# Engineering a nanobody against an ABM domain-containing protein

The target is an ABM domain-containing protein from the Terrabacteria group.

Target sequence: MNVMMVRAKVKPESASEAEAATRRMFSALNEARPVGVHYASCKLADGVTFVALVALEDPANNPLPSIPEWVAFQESLEAWRAAPPAFEQLTVVGSYGFF

Starting nanobody, numbered sequentially rather than by an antibody scheme: QVQLVESGGGSVQAGGSLRLSCAASGTTGSLQVLGWFRQAPGKEREGVAALNKGSGRTYYADSVKGRFTVSLDNAKNTVYLQMNSLKPEDTALYYCAASRWFFGTGLYEGLYYYWGQGTQVTVSA

Backbone model:
């Protein structure tokens, strides 16, 4: 299973908007229930740093681009970010309750 | 495994055009993004253009917007970079890259797992 970690720091003045957009995106994901996607987004205690894990069970079948709220969130990241986002491709060495 | 082979580099005068090609082979069905990166001597490698394979959306670095166009021939698994109005600062080794993941604009090096060997573009004043 292929997992991507994304770490994104937003501008303090954008933090509330970024969190609200994240919540709208997850509301849409929970309604659409795309198959083969595992996705979590968390905010660090500093209130401005978001860390997400995204996994596809089948890399050839990524349903996220068909979800308008996901696309809108991806397009808005440039306006919110305080620094370039970090991406790391991960290998699962163990999983419980997520993957 | 995915293999990426670039071609089309060369030398041109400022204001000229070049078209880069990148042929992808292997297990290309899992790819979600194809991108072009460049590295000038003594500089960090930077994203130039990216194409989301599923939606067809394209993304560009500010320094090349309006001058460069990325496109995909899906039947040939070949991505192109049309470079117009070239400037001396576009001189660099250009890399094709691919990933199973698409996030943000697709212009971040860490997103990409598969890389070509690069093709040189030299723009004379």
């Amino acid at each position: 299973m292929n997992v991507m970690m994304v770490r994104a720091k937003v501008k303090p003045e954008s933090a509330s908007e970024a969190e609200a957009a994240t919540r709208r995106m997850f509301s849409a994901l929970n309604e659409a229930r795309p198959v083969g996607v595992h996705y979590a987004s968390c905010k660090l205690a500093d209130g401005v740093t978001f860390v997400a894990l995204v996994a596809l069970e089948d890399p050839a079948n990524n349903p996220l681009p068909s979800i308008p709220e996901w696309v809108a969130f991806q397009e808005s990241l440039e306006a919110w970010r305080a620094a370039p986002p970090a991406f790391e491709q991960l290998t699962v060495v163990g999983s419980y309750g997520f993957f | 495994q995915v293999q990426l082979v670039e071609s089309g580099g060369g030398s041109v005068q400022a204001g000229g055009s070049l078209r880069l090609s990148c042929a992808a082979s292997g297990t290309t069905g899992s790819l979600q993004v194809l991108g072009w990166f460049r590295q000038a001597p003594g500089k960090e490698r930077e994203g130039v253009a990216a194409l989301n394979k599923g939606s067809g959306r394209t993304y560009y670095a500010d320094s090349v917007k309006g001058r460069f166009t990325v496109s995909l021939d899906n039947a040939k698994n070949t991505v192109y970079l049309q470079m117009n109005s070239l400037k001396p600062e576009d001189t660099a080794l250009y890399y094709c890259a691919a990933s199973r993941w698409f996030f943000g604009t697709g212009l971040y090096e860490g997103l990409y797992y598969y890389w070509g060997q690069g093709t040189q573009v030299t723009v004379s004043a």

All structures and binding effects here are computed, not measured, and may be mistaken.

## CDR3 and the target's strands

The first design makes the binder replacements R57→N/W101→M/Y108→A/Y112→Q, and their predicted effect on binding is unfavorable. In the starting nanobody, W101 lies against target N2 to M4 and V54 to L56, Y108 hydrogen-bonds to target E78, and R57 forms a salt bridge with target E75. The variant cannot be placed reliably, so its contacts are unknown. Losing two interface rings and a charge pair is a plausible cause. The starting sequence remains the template, the best design so far, on which the next is built.

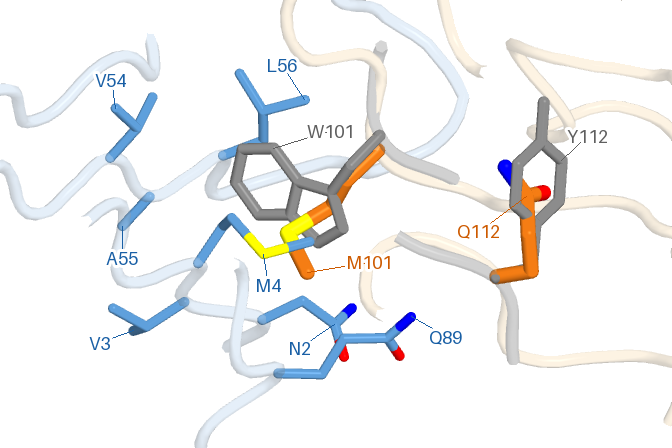
W101→M and Y112→Q are laid onto the template's pose near target M4, V54, L56 and Q89, with old side chains gray, new ones orange and target residues blue. Throughout, dashed lines are the polar contacts of just the one model drawn; the discussion ignores those that don't recur across predictions.

For the S30→G/R100→L/W101→I variant, the predicted strength of binding grows. L100 keeps the contact with target P59, giving up arginine's hydrogen bond to target N2 while gaining a backbone bond to target N62. I101 covers less than tryptophan did, resting on target V54. Elsewhere, binder Q32 reaches target P65 and binder Y113 reaches target M4, so the smaller side chains may let the loops settle differently. All three replacements enter the template, their separate contributions unresolved.

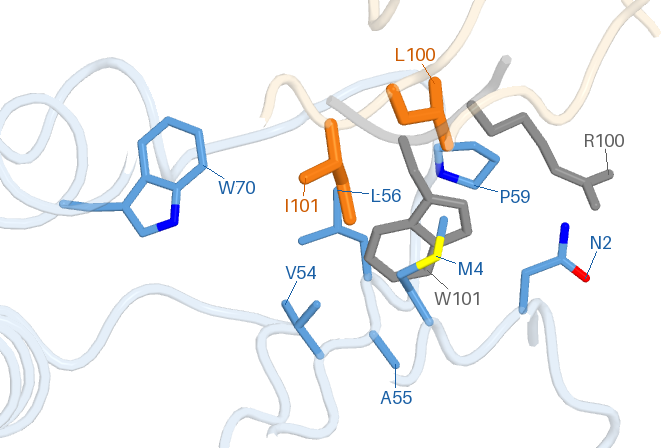
W101→I and R100→L are shown with target N2, M4, V54, L56, P59 and W70.

Engineered into the template, F103→Q/T105→A/G110→N/L111→I is predicted to loosen binding. F103 lies on target V6 and F87, whereas glutamine leaves V6 for target L77 and R81. The hydrogen bond from binder Y108 to target E78 also disappears. A polar amide is probably a poor substitute for a ring on this nonpolar surface, although any of the four replacements may contribute. None is kept.

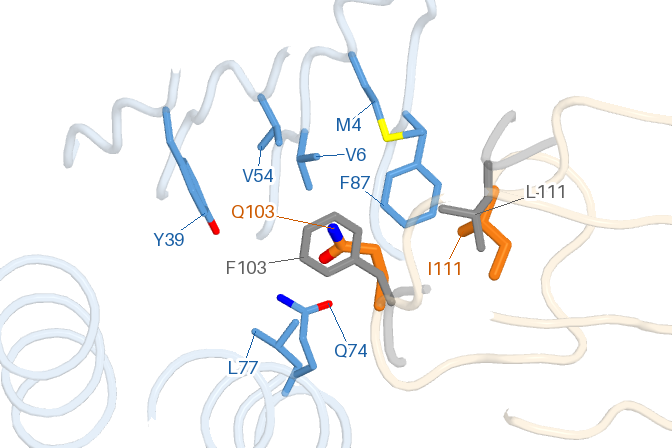
F103→Q and L111→I appear among target M4, V6, L77 and F87.

Owing to N52→T/R57→S/G104→K/T105→Y, the modelled complex weakens. K104 meets target Q74 and E75, and Y105 rests on target E78 as threonine did. However, binder Q32 leaves target P65, I101 leaves target V54, and L100 loses its backbone bond to target N62. The gains along the helix seem to come at the expense of the fit elsewhere, and the template stands.

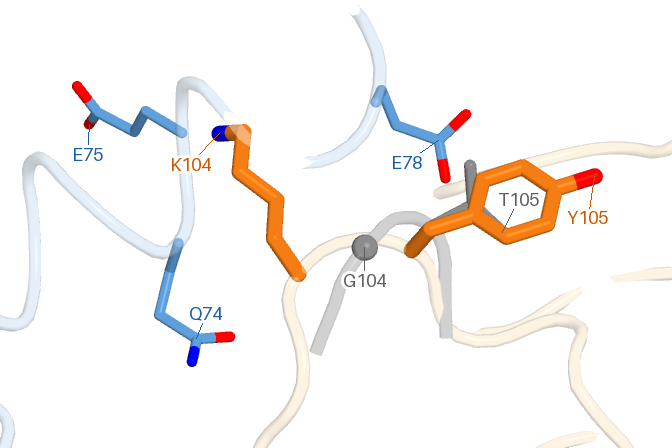
G104→K and T105→Y are drawn beside target Q74, E75 and E78.

The prediction for G29→S/G54→A/S99→A/Y113→N gives its effect on binding as favorable. Y113 spreads over target N2, M4 and Q89, while the smaller asparagine hydrogen-bonds to Q89. Binder I101 and F103 now both reach target M4, and I101 adds target L56. Removing the tyrosine may free M4 for these nonpolar side chains. Binder positions 29, 54 and 99 make little or no contact, but could act through loop shape. All four replacements are carried forward.

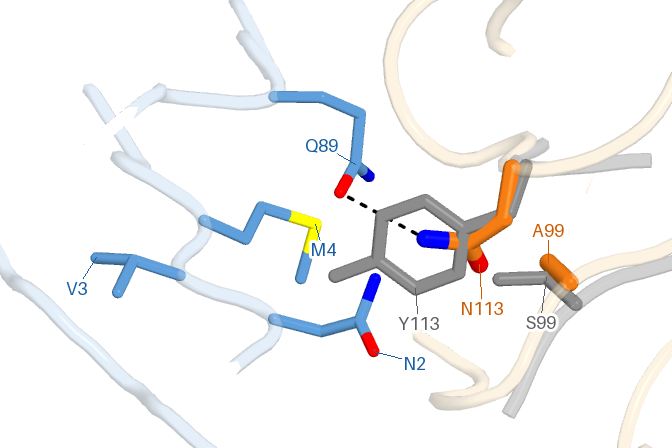
Y113→N and S99→A are shown with target N2, V3, M4 and Q89.

## The target's loops around P59 and P85

For the S29→L/Q32→W/I101→F/T105→Q variant, computed binding strength shrinks sharply. F101 retains target M4, V54 and L56 but exchanges target W70 for L64, and binder L111 loses its backbone hydrogen bond to target Q89. The other replaced positions keep their partners. Added bulk may displace CDR3, though such modest contact changes hardly explain so large a loss. The template is unchanged.

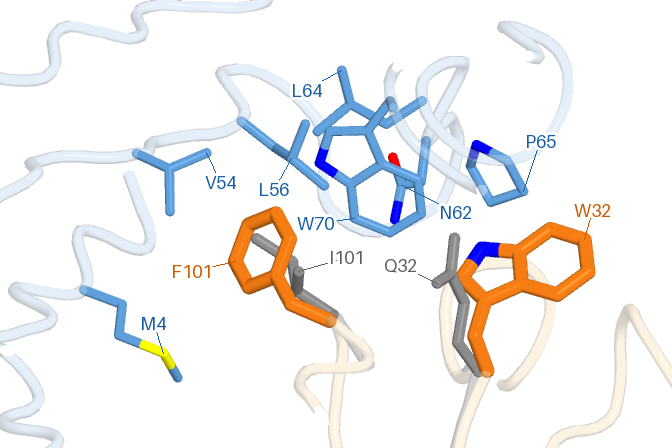
I101→F and Q32→W appear with target M4, V54, L56, N62, L64, P65 and W70.

Introduced alone into the template, L100→R loosens predicted binding. Arginine preserves the contact with target P59 and the backbone bond to target N62, but lacks leucine's packing against target N2. This design isolates one of the earlier replacements and suggests that a compact nonpolar side chain suits the site better than a long, charged one. L100 stays.

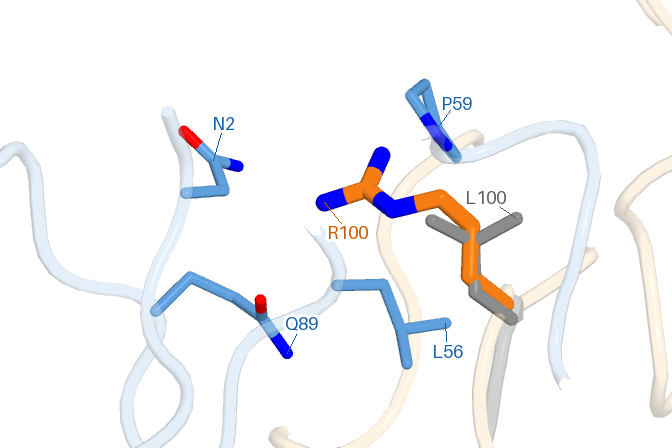
L100→R is drawn near target N2, L56, P59 and Q89.

With F102→Y/Y108→L/L111→D, the complex is expected to weaken greatly. In the template, Y108 hydrogen-bonds to target E78 and covers target P84, P85 and F87, while L111 lies on target M4 and F87. No dependable structure emerges for the variant. Leucine cannot supply the tyrosine's hydrogen bond, and aspartate would bring a charge to a nonpolar patch, so either could be costly. The design is set aside.

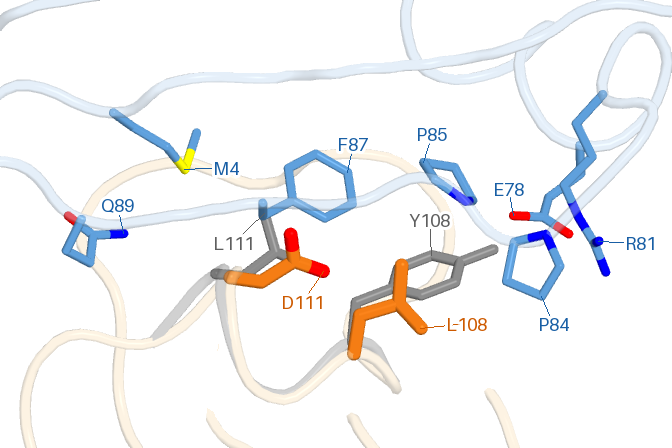
Y108→L and L111→D are laid onto the template's pose beside target M4, E78, P84, P85, F87 and Q89.

The computed effect of G30→F/Q32→I/F103→Y on binding is strongly unfavorable. F30 settles against target P59 and A60, but I32 lacks glutamine's contact with target N62. Y103 shifts from target M4 and Q74 toward L77 and P85, and binder L111 loses its backbone bond to target Q89. The added hydroxyl may fit poorly where phenylalanine sat, moving the ring and its loop. The template is retained.

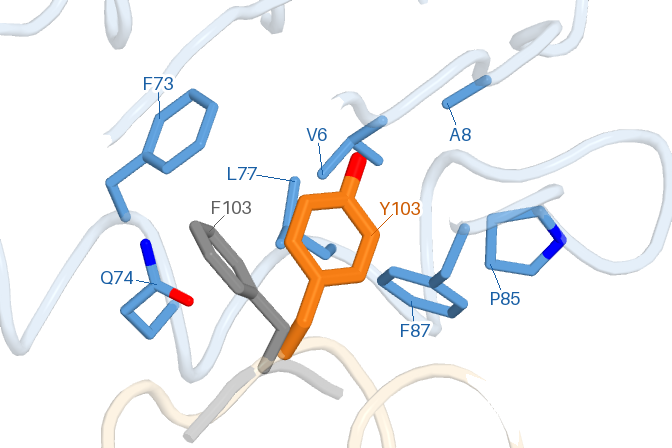
F103→Y is shown among target V6, Q74, L77, P85 and F87.

For the G30→P/L100→Y/F103→Y/Y108→F variant, the predicted strength of binding falls. Y103 makes the same shift, again with loss of the bond from binder L111 to target Q89. F108 has no hydroxyl to offer target E78, and Y100 lacks leucine's contact with target N2. The repeated pattern casts suspicion on tyrosine at binder position 103, although neither design tests it alone. Nothing is carried forward.

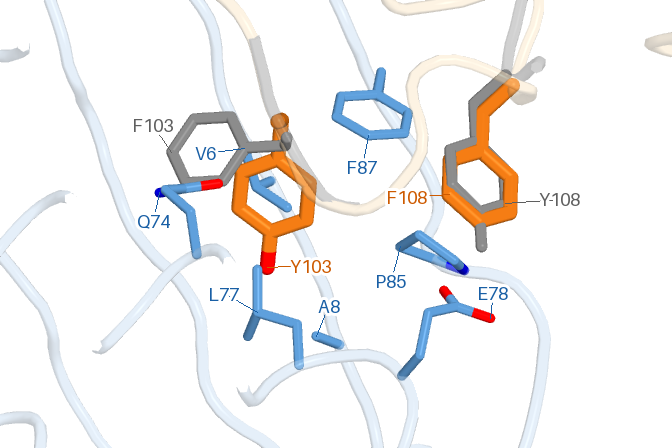
F103→Y and Y108→F appear with target V6, L77, E78, P85 and F87.

Engineered into the template, S29→G/A99→S/L100→R/N113→Y greatly loosens modelled binding. Y113 returns to target N2, M4 and Q89, while binder F103 leaves target M4 and I101 leaves target L56. New hydrogen bonds to the backbone of target P59 and A60 do not compensate. The loss exceeds that for L100→R alone, which suggests that binder S29, A99 and N113 help as a group. They remain in place.

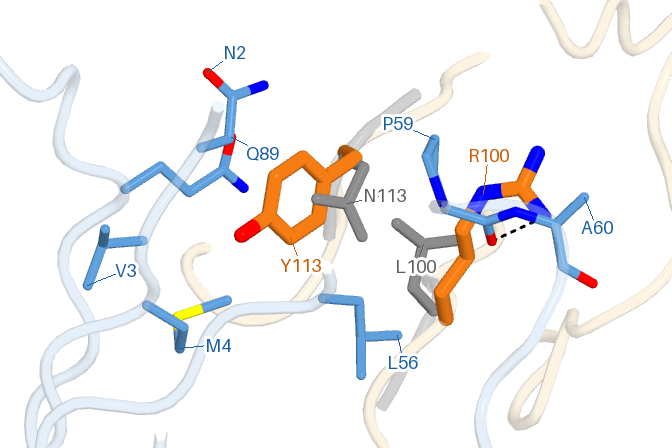
L100→R and N113→Y are drawn with target N2, M4, L56, P59, A60 and Q89.

## The binder's loops in and around the contact surface

With K53→R, the complex is predicted to hold about as well as before. Neither lysine nor arginine at this CDR2 position makes a lasting contact with the target, and both carry a positive charge, so the interface probably sees little difference. The template keeps K53.

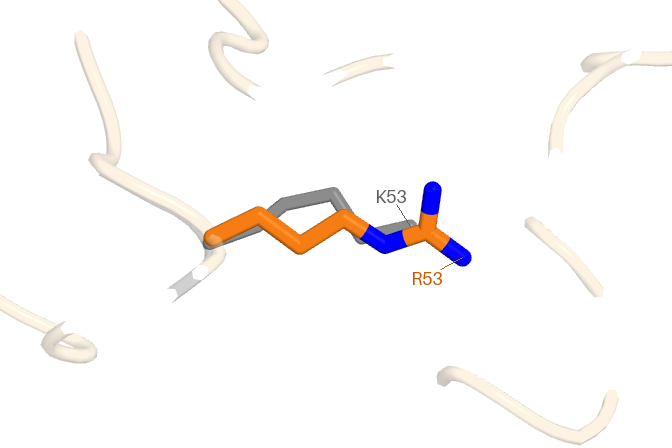
K53→R is shown with no target residue close enough to draw.

The prediction for Y112→S gives its effect on binding as unfavorable. Tyrosine and serine alike only graze target Q89, so direct contacts do not explain the result. The ring may help support CDR3 from within the nanobody. Y112 is retained.

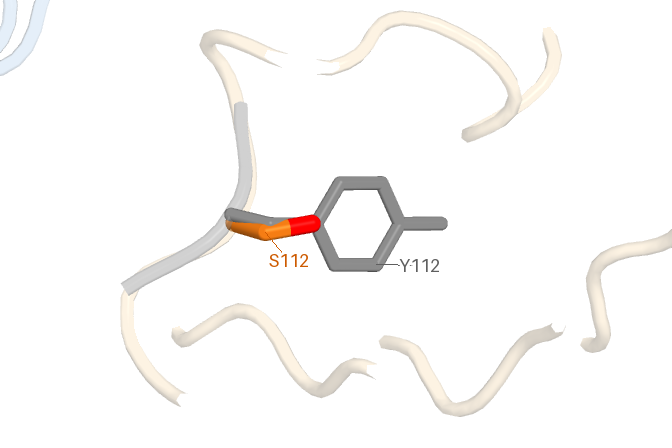
Y112→S appears with no target residue within drawing range.

For the G30→S/L100→F/I101→G/N113→F variant, expected binding strength shrinks greatly. Its position on the target is too uncertain for contacts to be assigned. Glycine removes the side chain with which I101 meets target M4, V54, L56 and W70, and F113 cannot reproduce asparagine's hydrogen bond to target Q89. Both are plausible causes, and the template stays as it is.

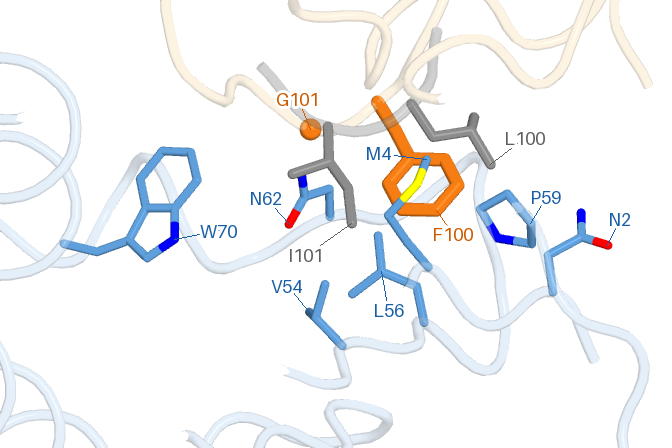
L100→F and I101→G are shown with target N2, M4, V54, L56, P59 and W70.

Placed in the template, A99→T is predicted to loosen binding. Neither residue touches the target steadily, so the contacts offer no explanation. The branched threonine may crowd the base of CDR3, just ahead of binder L100 and I101. Alanine stays.

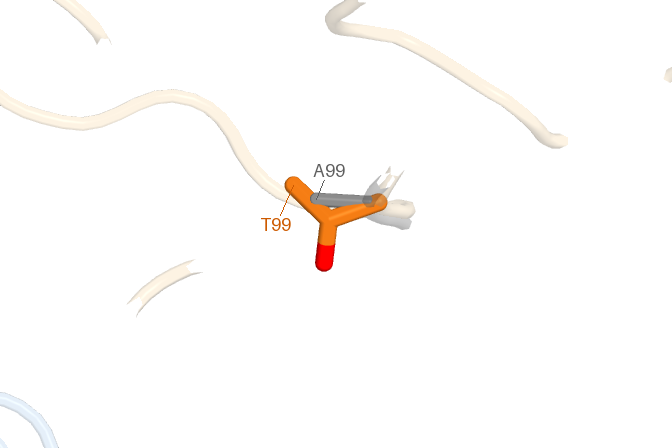
A99→T is drawn alone, with no target residue near enough to include.

## CDR3 and the target's helix around L77

Owing to G104→Y, the modelled complex strengthens. Glycine only brushes target Q74 and E78, whereas tyrosine lies against target L77, E78, R81, P85 and F87. Its ring appears to fill space between helix and strand, where nonpolar surface borders charged side chains. Binder G30 also gains a backbone hydrogen bond with target A60, and F103 reaches target V54. Some contacts lapse, including binder I101 with target M4 and T105 with target E78. The net gain belongs to this single replacement, which joins the template.

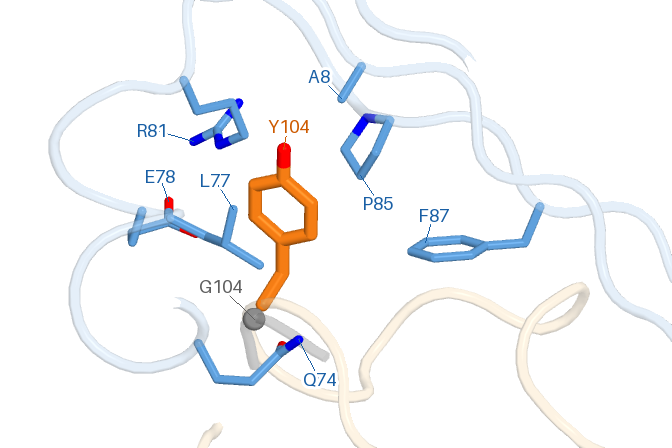
G104→Y is shown among target Q74, L77, E78, R81, P85 and F87.

The predicted effect of R57→N/F102→S/F103→T on binding is strongly unfavorable. In the template, R57 has no stable partner and F102 only skims target W70 and Q74, but F103 contacts target M4, V6, V54, Q74 and F87. Threonine is probably too small to cover that surface. The variant yields no trustworthy pose to check this inference, and it is not kept.

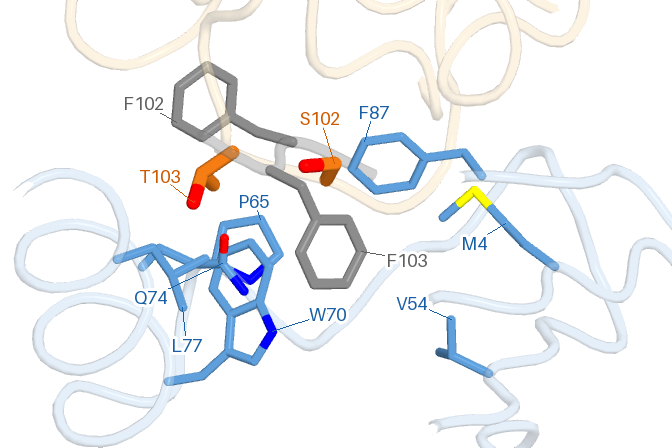
F103→T and F102→S are laid onto the template's pose near target M4, V54, W70, Q74 and F87.

For the S29→E/Y104→F/Y112→Q/Y114→F variant, computed binding strength declines. F104 keeps most of tyrosine's partners, losing target E78 and adding target A8. E29 touches target A60, but the hydrogen bonds from binder positions 29 and 30 to that residue's backbone are gone. Binder position 112 also loses its ring, as it did with Y112→S. Any of these changes could contribute, and the template is retained.

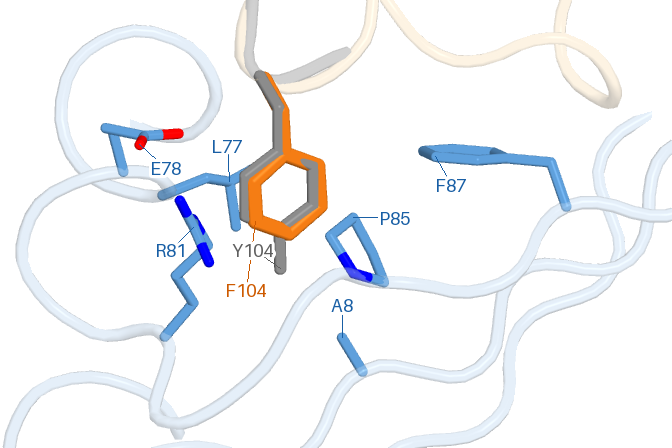
Y104→F is drawn with target A8, L77, E78, R81, P85 and F87.

## The interface as a whole

The best design overall is the one that introduces G104→Y. It carries G29→S/S30→G/G54→A/S99→A/R100→L/W101→I/G104→Y/Y113→N, has a confidently modelled interface, and is predicted to bind far better than the starting nanobody.

Final sequence: QVQLVESGGGSVQAGGSLRLSCAASGTTSGLQVLGWFRQAPGKEREGVAALNKASGRTYYADSVKGRFTVSLDNAKNTVYLQMNSLKPEDTALYYCAAALIFFYTGLYEGLYNYWGQGTQVTVSA

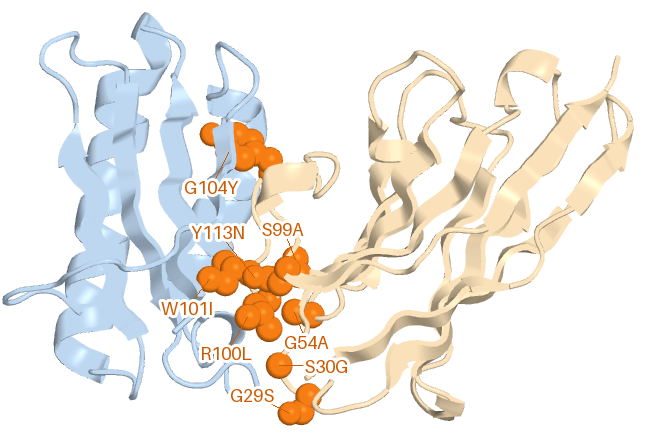
The whole final complex shows the target in pale blue and the binder in pale orange, with side chains that differ from the start as orange spheres.

The predictions favor a CDR3 that covers the target's nonpolar strand surface, around M4, V6, V54, L56 and F87, with side chains of matching size. In the binder, that means aliphatic L100, I101 and L111, phenylalanine at 103, and tyrosines at 104 and 108 toward target P85. Single replacements support tyrosine over glycine at 104 and leucine over arginine at 100, while the other preferences rest on combined changes. Hydrogen bonds border this core: binder S29 and G30 to target A60, the L100 backbone to target N62, and binder N113 and the G110 and L111 backbones to target Q89.

The predictions disfavor designs that put polar groups at binder position 103, a charge at 111, glycine or an aromatic ring at 101, or a ring at 113. They also favor keeping binder A99 and Y112, where a single replacement lowers predicted binding despite little or no contact with the target.